# Mutating a nanobody against an AMP-binding enzyme from Micrococcales

Target sequence, possibly a single domain of the enzyme: MIISGGENISSIELEKALYSHPEVQDVAVVGISHDKWGERPLAYVVQVPESTVDEDQLRQHCAEHVAKFKVPDRIEFVAELPRTATGKVRKHTLRADQS

Starting nanobody, numbered sequentially along the chain: QVQLVESGGGLVQAGGSLRLSCAASGSISDFLLTGWYRQAPGKQRELVATITDIGITNYADSVKGRFTISRDNAKNTVYLQMNSLKPEDTAVYYCRHRDYRGGRGADYWGQGTQVTVSS

Co-folded model of the target and the binder:
């Protein structure tokens, strides 16, 4: 659960919204510290091979599926997500990579 | 595991219509994404149409205005209505569903149904 400006934002809701885009292969959403709002959502996305989908397209796709304040501030494209042996995403590793 | 069966393909004259069906062995109400894809001989599989769990549709430019994707959750079936068919629509058509399981997306594909449009 991400708390932004006193509102609850479900990372699972955002992950589901992004997975509903056909060019998203894998996704994880984390909360990142924000000076004004406390936290804001950041999405890490693995594109399907040879995809040209970009950040603006995925943010617009999210805006069609969730309330505007829930739309991730940024979409980071990565080659893979850091997962445990059981397949869980290591979200603390993703947060630690942000400065 | 969900099994998907496409039907409704066949041979049709240019300008004609076909309705493809994709029947699922289980409930489709929770699928995040349903799509129709096609693959013509010698070409890569391409996206034709998608519908999300909340009903947002998208179409390839080549089919906009001619094809319509729809869902019937009560029948666990997704449809592709294809109107004004052209010879370039000739392909094997596949349906795809995406579920959400264990923090990731899981895709299911049908076996495909042939559509042939004669000139």
């Amino acid at each position: 659960m991400i708390i932004s400006g006193g509102e609850n934002i479900s990372s699972i809701e955002l992950e589901k919204a992004l997975y509903s885009h056909p060019e998203v292969q894998d996704v994880a959403v984390v909360g990142i510290s924000h000076d004004k709002w406390g936290e804001r959502p950041l999405a890490y996305v693995v594109q399907v091979p040879e995809s040209t989908v970009d950040e603006d397209q995925l943010r617009q796709h999210c805006a069609e599926h969730v309330a505007k304040f829930k739309v991730p501030d940024r979409i980071e494209f990565v080659a893979e997500l850091p997962r445990t042996a059981t397949g869980k995403v290591r979200k603390h590793t993703l947060r630690a990579d942000q400065s | 595991q969900v099994q998907l069966v496409e039907s409704g393909g066949g041979l049709v004259q240019a300008g004609g219509s076909l309705r493809l069906s994709c029947a699922a062995s289980g409930s489709i109400s929770d699928f995040l994404l349903t799509g129709w894809y096609r693959q013509a001989p010698g070409k890569q599989r391409e996206l034709v149409a998608t519908i999300t769990d909340i009903g947002i549709t998208n179409y390839a430019d080549s089919v906009k205005g001619r094809f319509t994707i729809s869902r019937d959750n009560a029948k666990n079936t997704v449809y592709l209505q294809m109107n004004s068919l052209k010879p370039e629509d000739t392909a094997v058509y596949y349906c795809r569903h995406r579920d959400y399981r264990g923090g990731r997306g899981a895709d299911y594909w049908g076996q495909g149904t042939q559509v042939t449009v004669s000139s």

All structures and binding outcomes here are computed from models of the complex, not measured.

## Mutant 1: Arg98Val

Is complex formation with the target predicted to be favoured or disfavoured by Arg98Val?

Prediction: Strongly disfavoured.

Arg98, in the binder's CDR3, lies against target Tyr19 and hydrogen-bonds to the backbone of Tyr19 and Val24. With valine, the model cannot place the binder reliably. A short, nonpolar side chain cannot make those bonds, so the arginine is probably an anchor. The starting sequence remains the best design so far.

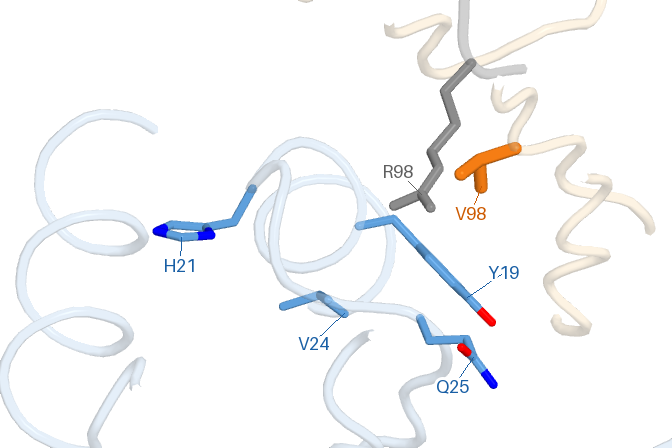
Arg98Val near target Tyr19, His21, Val24 and Gln25, with the old side chain in gray, the new one in orange and target residues in blue. Dashes in these pictures mark polar contacts in a single prediction; some don't hold up in repeat predictions, and the text doesn't count them.

## Mutant 2: Arg98Glu/Arg104Tyr

What is Arg98Glu/Arg104Tyr expected to do to the strength of the complex?

Prediction: It weakens it greatly.

Again, no dependable binding pose emerges. Glutamate cannot donate hydrogen bonds to the target backbone as Arg98 does. Tyrosine removes a like-charge pairing between CDR3 Arg104 and target Arg83, but any benefit is hidden. Losing Arg98 could explain the result, although the mutations are not separated here. Both are dropped.

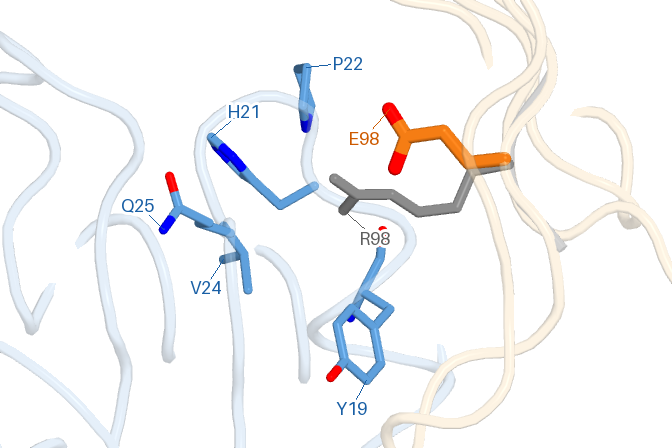
Arg98Glu, laid onto the earlier design's pose, near target Tyr19, His21, Pro22, Val24 and Gln25.

## Mutant 3: Asp53Phe/Tyr100Trp

Does the Asp53Phe/Tyr100Trp mutant gain or lose predicted affinity for the target?

Prediction: It gains affinity.

In CDR2, Asp53 only grazes target His65, whereas phenylalanine rests against Ala17, Ser20 and His65, spanning two helices. In CDR3, Tyr100 contacts target Ile12, Lys16 and Tyr19 and hydrogen-bonds to Glu15. Tryptophan gives up that bond and Ile12, but packs against Glu15, Lys16, Tyr19 and Val27.

Elsewhere, binder Arg96 and Arg98 gain hydrogen bonds to the target backbone at Pro22 and His21, respectively. Binder Leu32 reaches target Tyr19, while binder Gly105 loses its bond to that residue. Broader aromatic packing plausibly helps, though neither mutation can be credited alone. This becomes the best design so far.

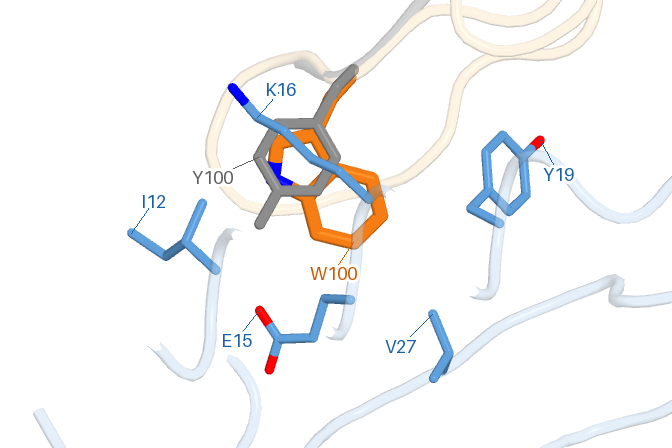
Tyr100Trp among target Ile12, Glu15, Lys16, Tyr19 and Val27.

## Mutant 4: Ile54Val

What is the expected binding outcome of Ile54Val?

Prediction: Probably unchanged binding.

Both side chains at this CDR2 position touch target His65. Valine is one carbon smaller but similarly branched and nonpolar, which seems sufficient. With nothing gained, Ile54 stays.

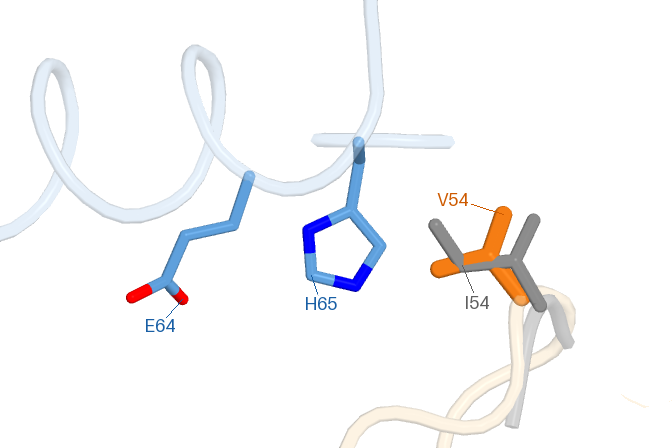
Ile54Val beside target Glu64 and His65.

## Mutant 5: Asn58His

Is the Asn58His mutant predicted to bind worse than the best design so far?

Prediction: No, they are comparable.

Neither asparagine nor histidine at this CDR2 position makes lasting contact with the target, which probably explains the indifference. Asn58 is retained.

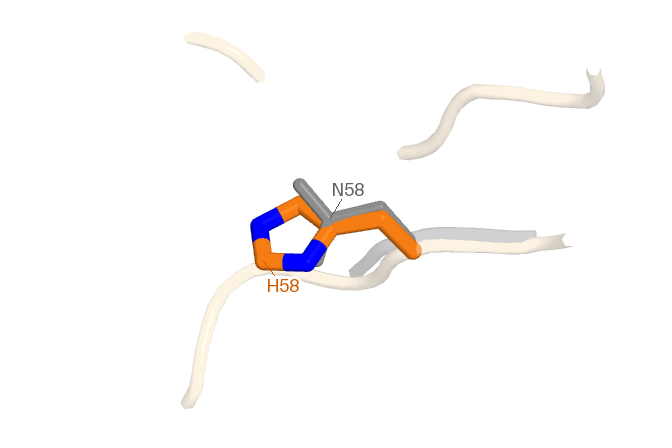
Asn58His, with no target residue close enough to be drawn.

## Mutant 6: Asp30Asn

Does Asp30Asn weaken the modelled interaction between binder and target?

Prediction: No, the interaction is essentially unaffected.

Asp30, in CDR1, packs against target Lys16 and forms a salt bridge with it. Neutral asparagine only brushes the lysine, and binder Arg98 loses a contact with target Pro22. The salt bridge appears dispensable, perhaps because exposed charges are already well satisfied by water. Asp30 stays.

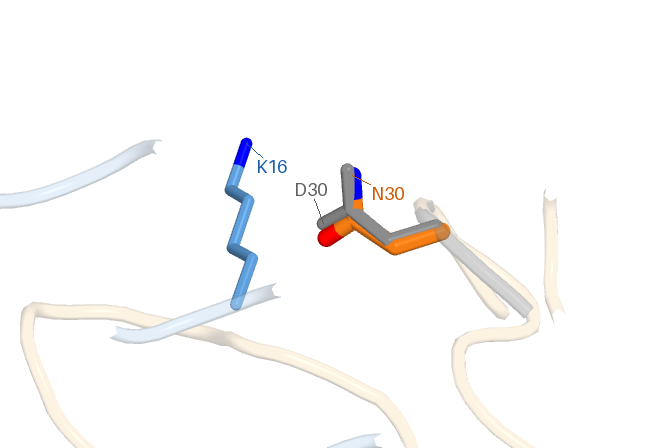
Asp30Asn beside target Lys16.

## Mutant 7: Arg96His/Asp99Gly

Do the models favour or disfavour complex formation with Arg96His/Asp99Gly?

Prediction: They disfavour it.

Both positions are in CDR3. Arg96 touches target Pro22 and hydrogen-bonds to its backbone, while the shorter histidine makes no steady contact. Position 99 skims target Tyr19 as either aspartate or glycine, and binder Asp107 gains a hydrogen bond to that tyrosine. The lost reach of Arg96 is a plausible cause, but glycine may also loosen the loop. Neither mutation is kept.

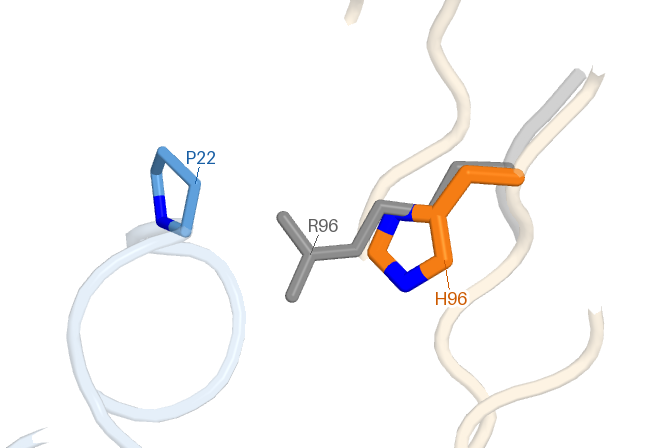
Arg96His beside target Pro22.

## Mutant 8: Asp30Ser/Phe53Met

What does Asp30Ser/Phe53Met do to the computed strength of the complex?

Prediction: It weakens it substantially.

Serine at binder position 30 lets go of target Lys16. Methionine at 53 touches target Lys16 and Ala17 but leaves Ser20 and His65, so it no longer spans the two helices. Since Asp30Asn is tolerated without the salt bridge, suspicion falls on the missing ring, although serine may contribute. The pair is discarded.

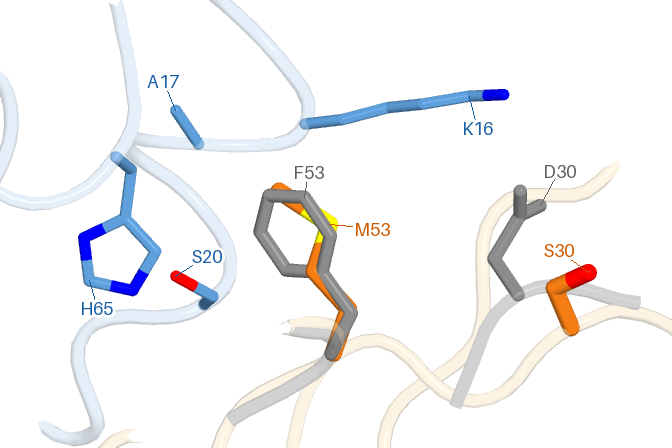
Phe53Met and Asp30Ser with target Lys16, Ala17, Ser20 and His65.

## Mutant 9: Leu33His

Is the Leu33His mutant expected to gain or lose affinity?

Prediction: It loses a great deal of affinity.

Leu33, in CDR1, sits against target Ser20 and Pro22, where a helix gives way to a loop. Histidine touches both too, but binder Thr52 loses contact with Ser20 and binder Arg98 loses its bond to the target's His21 backbone. A rigid, polar ring may fit poorly here and unsettle its neighbours. Leu33 stays.

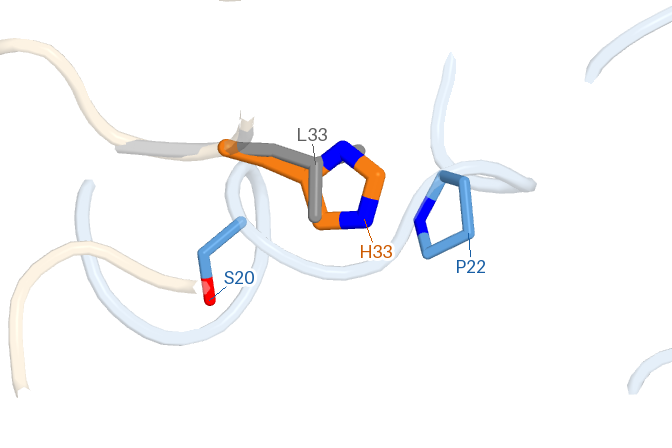
Leu33His against target Ser20 and Pro22.

## Mutant 10: Trp100Ile

What binding outcome is expected from Trp100Ile?

Prediction: Probably diminished binding.

Binder Trp100 covers target Glu15, Lys16, Tyr19 and Val27, while isoleucine reaches only Tyr19. Binder Phe53 gains contact with target Lys16 and binder Gly105 recovers its bond to Tyr19, but binder Ile56 and Arg98 slip from target Glu64 and Pro22. This patch seems to need a broad ring as well as nonpolar character. Trp100 is retained.

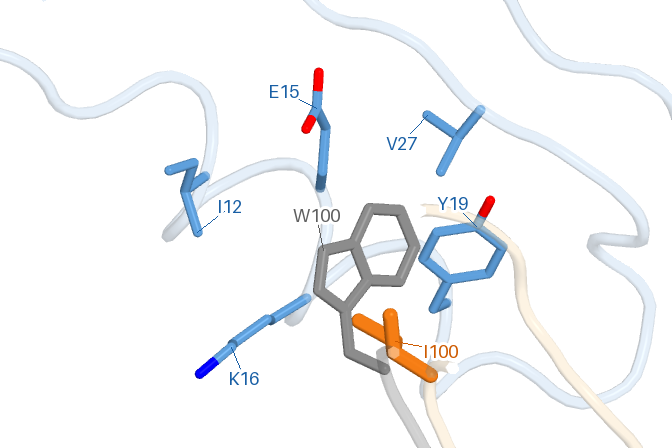
Trp100Ile among target Ile12, Glu15, Lys16, Tyr19 and Val27.

## Mutant 11: Asp30Thr/Leu32Phe

Is Asp30Thr/Leu32Phe modelled as a worse binder than the best design so far?

Prediction: Yes, much worse.

In CDR1, Asp30 pairs with target Lys16, and Leu32 nestles against Lys16, Tyr19 and Ser20 on the same helix. The mutant has no trustworthy pose, so its contacts cannot be read. Phenylalanine may be too bulky for the leucine's place, but threonine's share is unknown. Both are dropped.

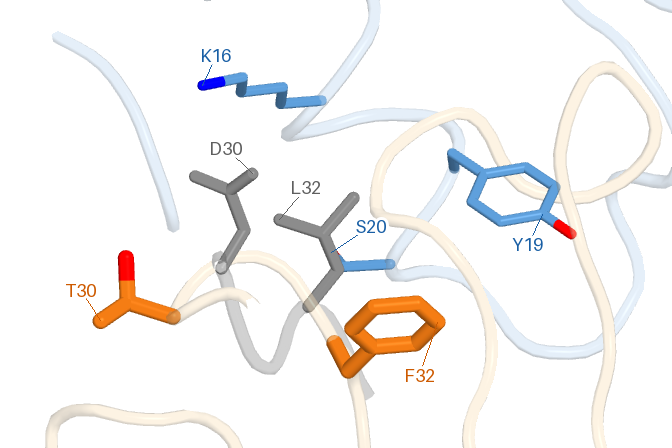
Leu32Phe and Asp30Thr, laid onto the earlier design's pose, with target Lys16, Tyr19 and Ser20.

## Mutant 12: Thr52Ile

Is Thr52Ile predicted to weaken the interaction with the target?

Prediction: Yes, it weakens it severely.

Thr52, in CDR2, fits against target Ser20 and His65 and hydrogen-bonds to His65. With isoleucine, the model finds no convincing placement for the binder. The mutation removes a hydroxyl and adds bulk, and either could spoil a snug polar site. Thr52 stays.

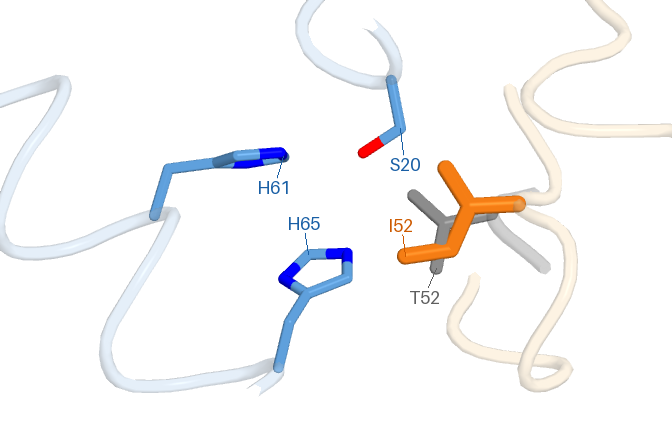
Thr52Ile near target Ser20, His61 and His65.

## Mutant 13: Leu33Gln

Is computed complex formation favoured or disfavoured by Leu33Gln?

Prediction: Disfavoured.

Glutamine at binder position 33 keeps leucine's contact with target Ser20 but loses Pro22, and binder Ile56 parts from target Glu64. The penalty is milder than with histidine. Together, these results suggest that the proline's hydrocarbon ring prefers a nonpolar partner. Leucine remains.

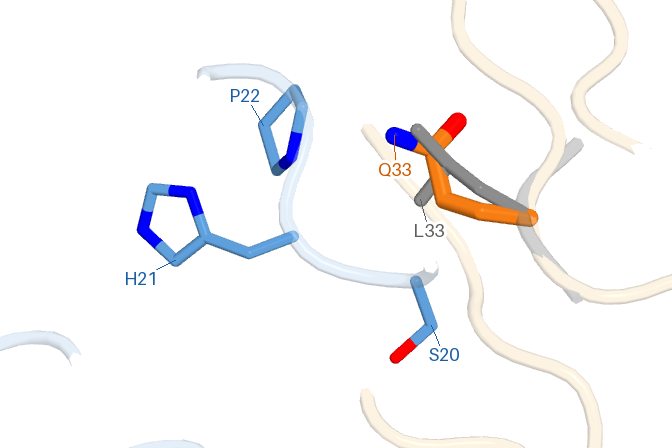
Leu33Gln near target Ser20, His21 and Pro22.

## Mutant 14: Leu33Ile/Ile56Gln

What does Leu33Ile/Ile56Gln do to the predicted strength of the complex?

Prediction: It weakens it sharply.

Isoleucine at binder position 33 holds target Ser20 but misses Pro22. In CDR2, Gln56 keeps isoleucine's packing against target Glu64 and His65 and adds hydrogen bonds to both. Binder Arg96 loses its bond to Pro22, and binder Arg98 its contact there. At target Arg83, a backbone bond from binder Gly103 appears as packing by binder Arg104 disappears.

New hydrogen bonds evidently do not guarantee a better design. Isoleucine's branch near the backbone may disturb the Pro22 site, though Gln56 could share the blame. Neither is kept.

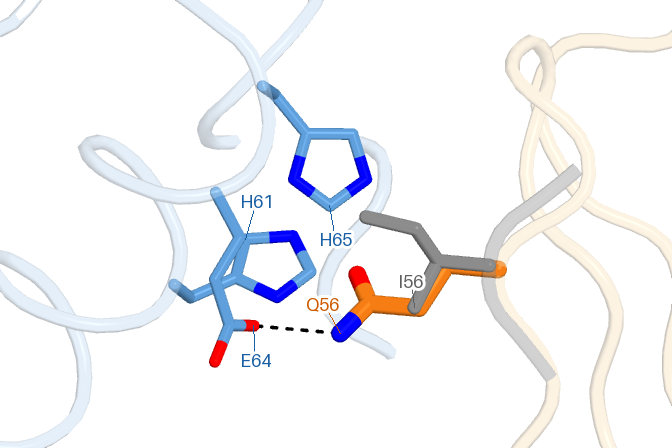
Ile56Gln beside target His61, Glu64 and His65.

## Mutant 15: Arg101Glu

Does the Arg101Glu mutant gain or lose affinity in the models?

Prediction: It gains affinity.

This CDR3 position has no steady target contact with either side chain, and binder Ile56 loses its contact with target Glu64. The contacts therefore do not explain the gain. Reversing a charge in an arginine-rich loop might alter its shape or electrostatics. Glu101 joins Phe53 and Trp100 in the best design so far.

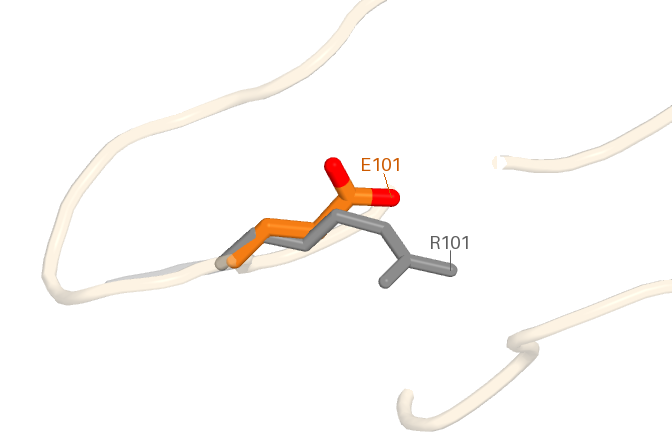
Arg101Glu, with no target residue near enough to be drawn.

## Mutant 16: Asp30Glu/Phe53His

What is the expected effect of Asp30Glu/Phe53His on binding?

Prediction: Probably diminished binding.

Glutamate at binder position 30 preserves the packing and salt bridge with target Lys16. Histidine at 53 only grazes target Lys16, Ala17, Ser20 and His65, replacing phenylalanine's firmer packing. Binder Arg104 also loses a salt bridge with target Asp26. The smaller, more polar ring is the likelier cause, though it is not tested alone. The pair is dropped.

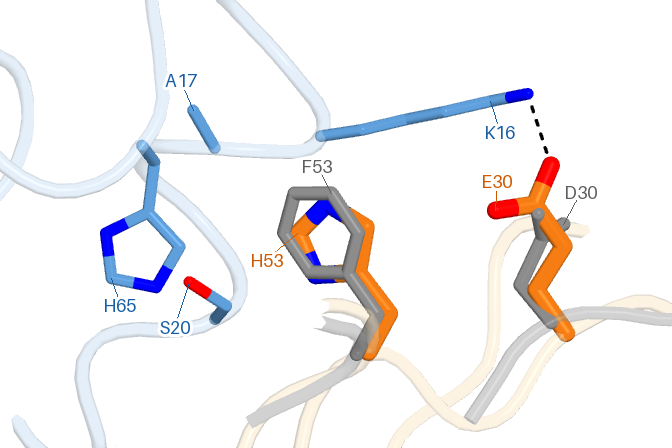
Phe53His and Asp30Glu with target Lys16, Ala17, Ser20 and His65.

## Mutant 17: Ile56Leu

Is Ile56Leu expected to bind worse than the best design so far?

Prediction: No, the two are comparable.

Binder Ile56 leans on target His65, while leucine leans on neighbouring Glu64. One nonpolar contact along this helix seems about as useful as the other. Ile56 stays.

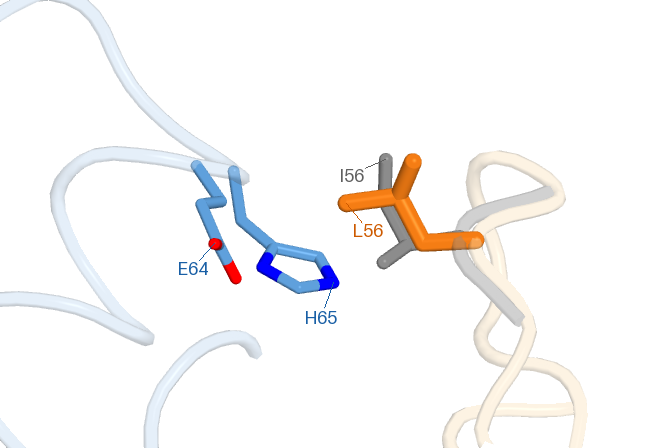
Ile56Leu beside target Glu64 and His65.

## Mutant 18: Leu33Met

Does Leu33Met weaken the predicted interaction?

Prediction: No, it is essentially unaffected.

Methionine at binder position 33 keeps leucine's contacts with target Ser20 and Pro22. Histidine also touches both yet fares badly, so contact alone is not enough. The site seems to suit a pliable, nonpolar chain long enough to reach the proline. Without a gain, Leu33 stays.

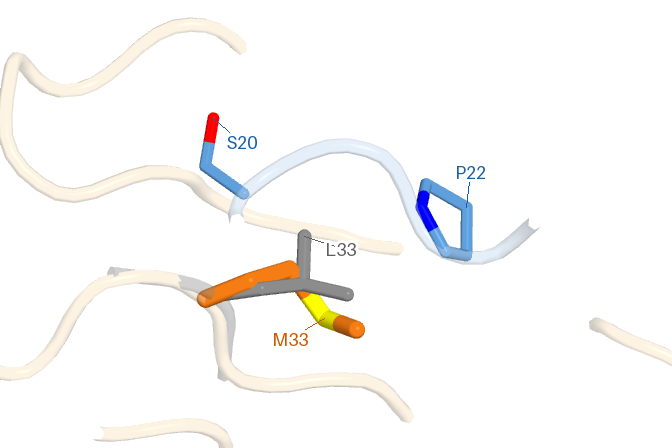
Leu33Met against target Ser20 and Pro22.

## The best design overall

Mutant 15, carrying Asp53Phe/Tyr100Trp/Arg101Glu, is predicted to bind far better than the starting nanobody, and its interface is modelled with confidence.

Final sequence: QVQLVESGGGLVQAGGSLRLSCAASGSISDFLLTGWYRQAPGKQRELVATITFIGITNYADSVKGRFTISRDNAKNTVYLQMNSLKPEDTAVYYCRHRDWEGGRGADYWGQGTQVTVSS

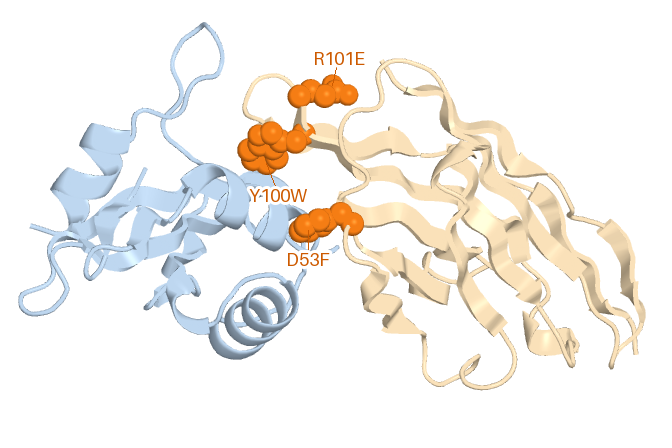
The whole final complex, with the target in pale blue, the binder in pale orange and side chains that differ from the start as orange spheres.

## What this target wants from a binder

The predictions favour a binder that covers the target helix from Glu15 to Ser20, the following loop around Pro22, and His65 on a second helix. They favour arginine at binder position 98, bonding to the target backbone at Tyr19, His21 and Val24, and a small hydroxyl-bearing threonine at 52 for His65. Arg96, which bonds to the Pro22 backbone, probably helps too.

For packing, the models favour a broad aromatic at binder position 100 and leucine or methionine at 33. Phe53 and Leu32 also look worth keeping, although they are changed only alongside other mutations. Glutamate is preferred to arginine at 101, for reasons the contacts do not reveal.

Binder positions 54 and 56 accept similar nonpolar side chains, 58 accepts histidine, and 30 can lose its charge as asparagine. The predictions argue against replacing Arg98, putting a bulkier nonpolar residue at 52, making 33 polar or shrinking 100 to an aliphatic side chain. They also caution against trading the contacts around target Pro22 for new hydrogen bonds elsewhere.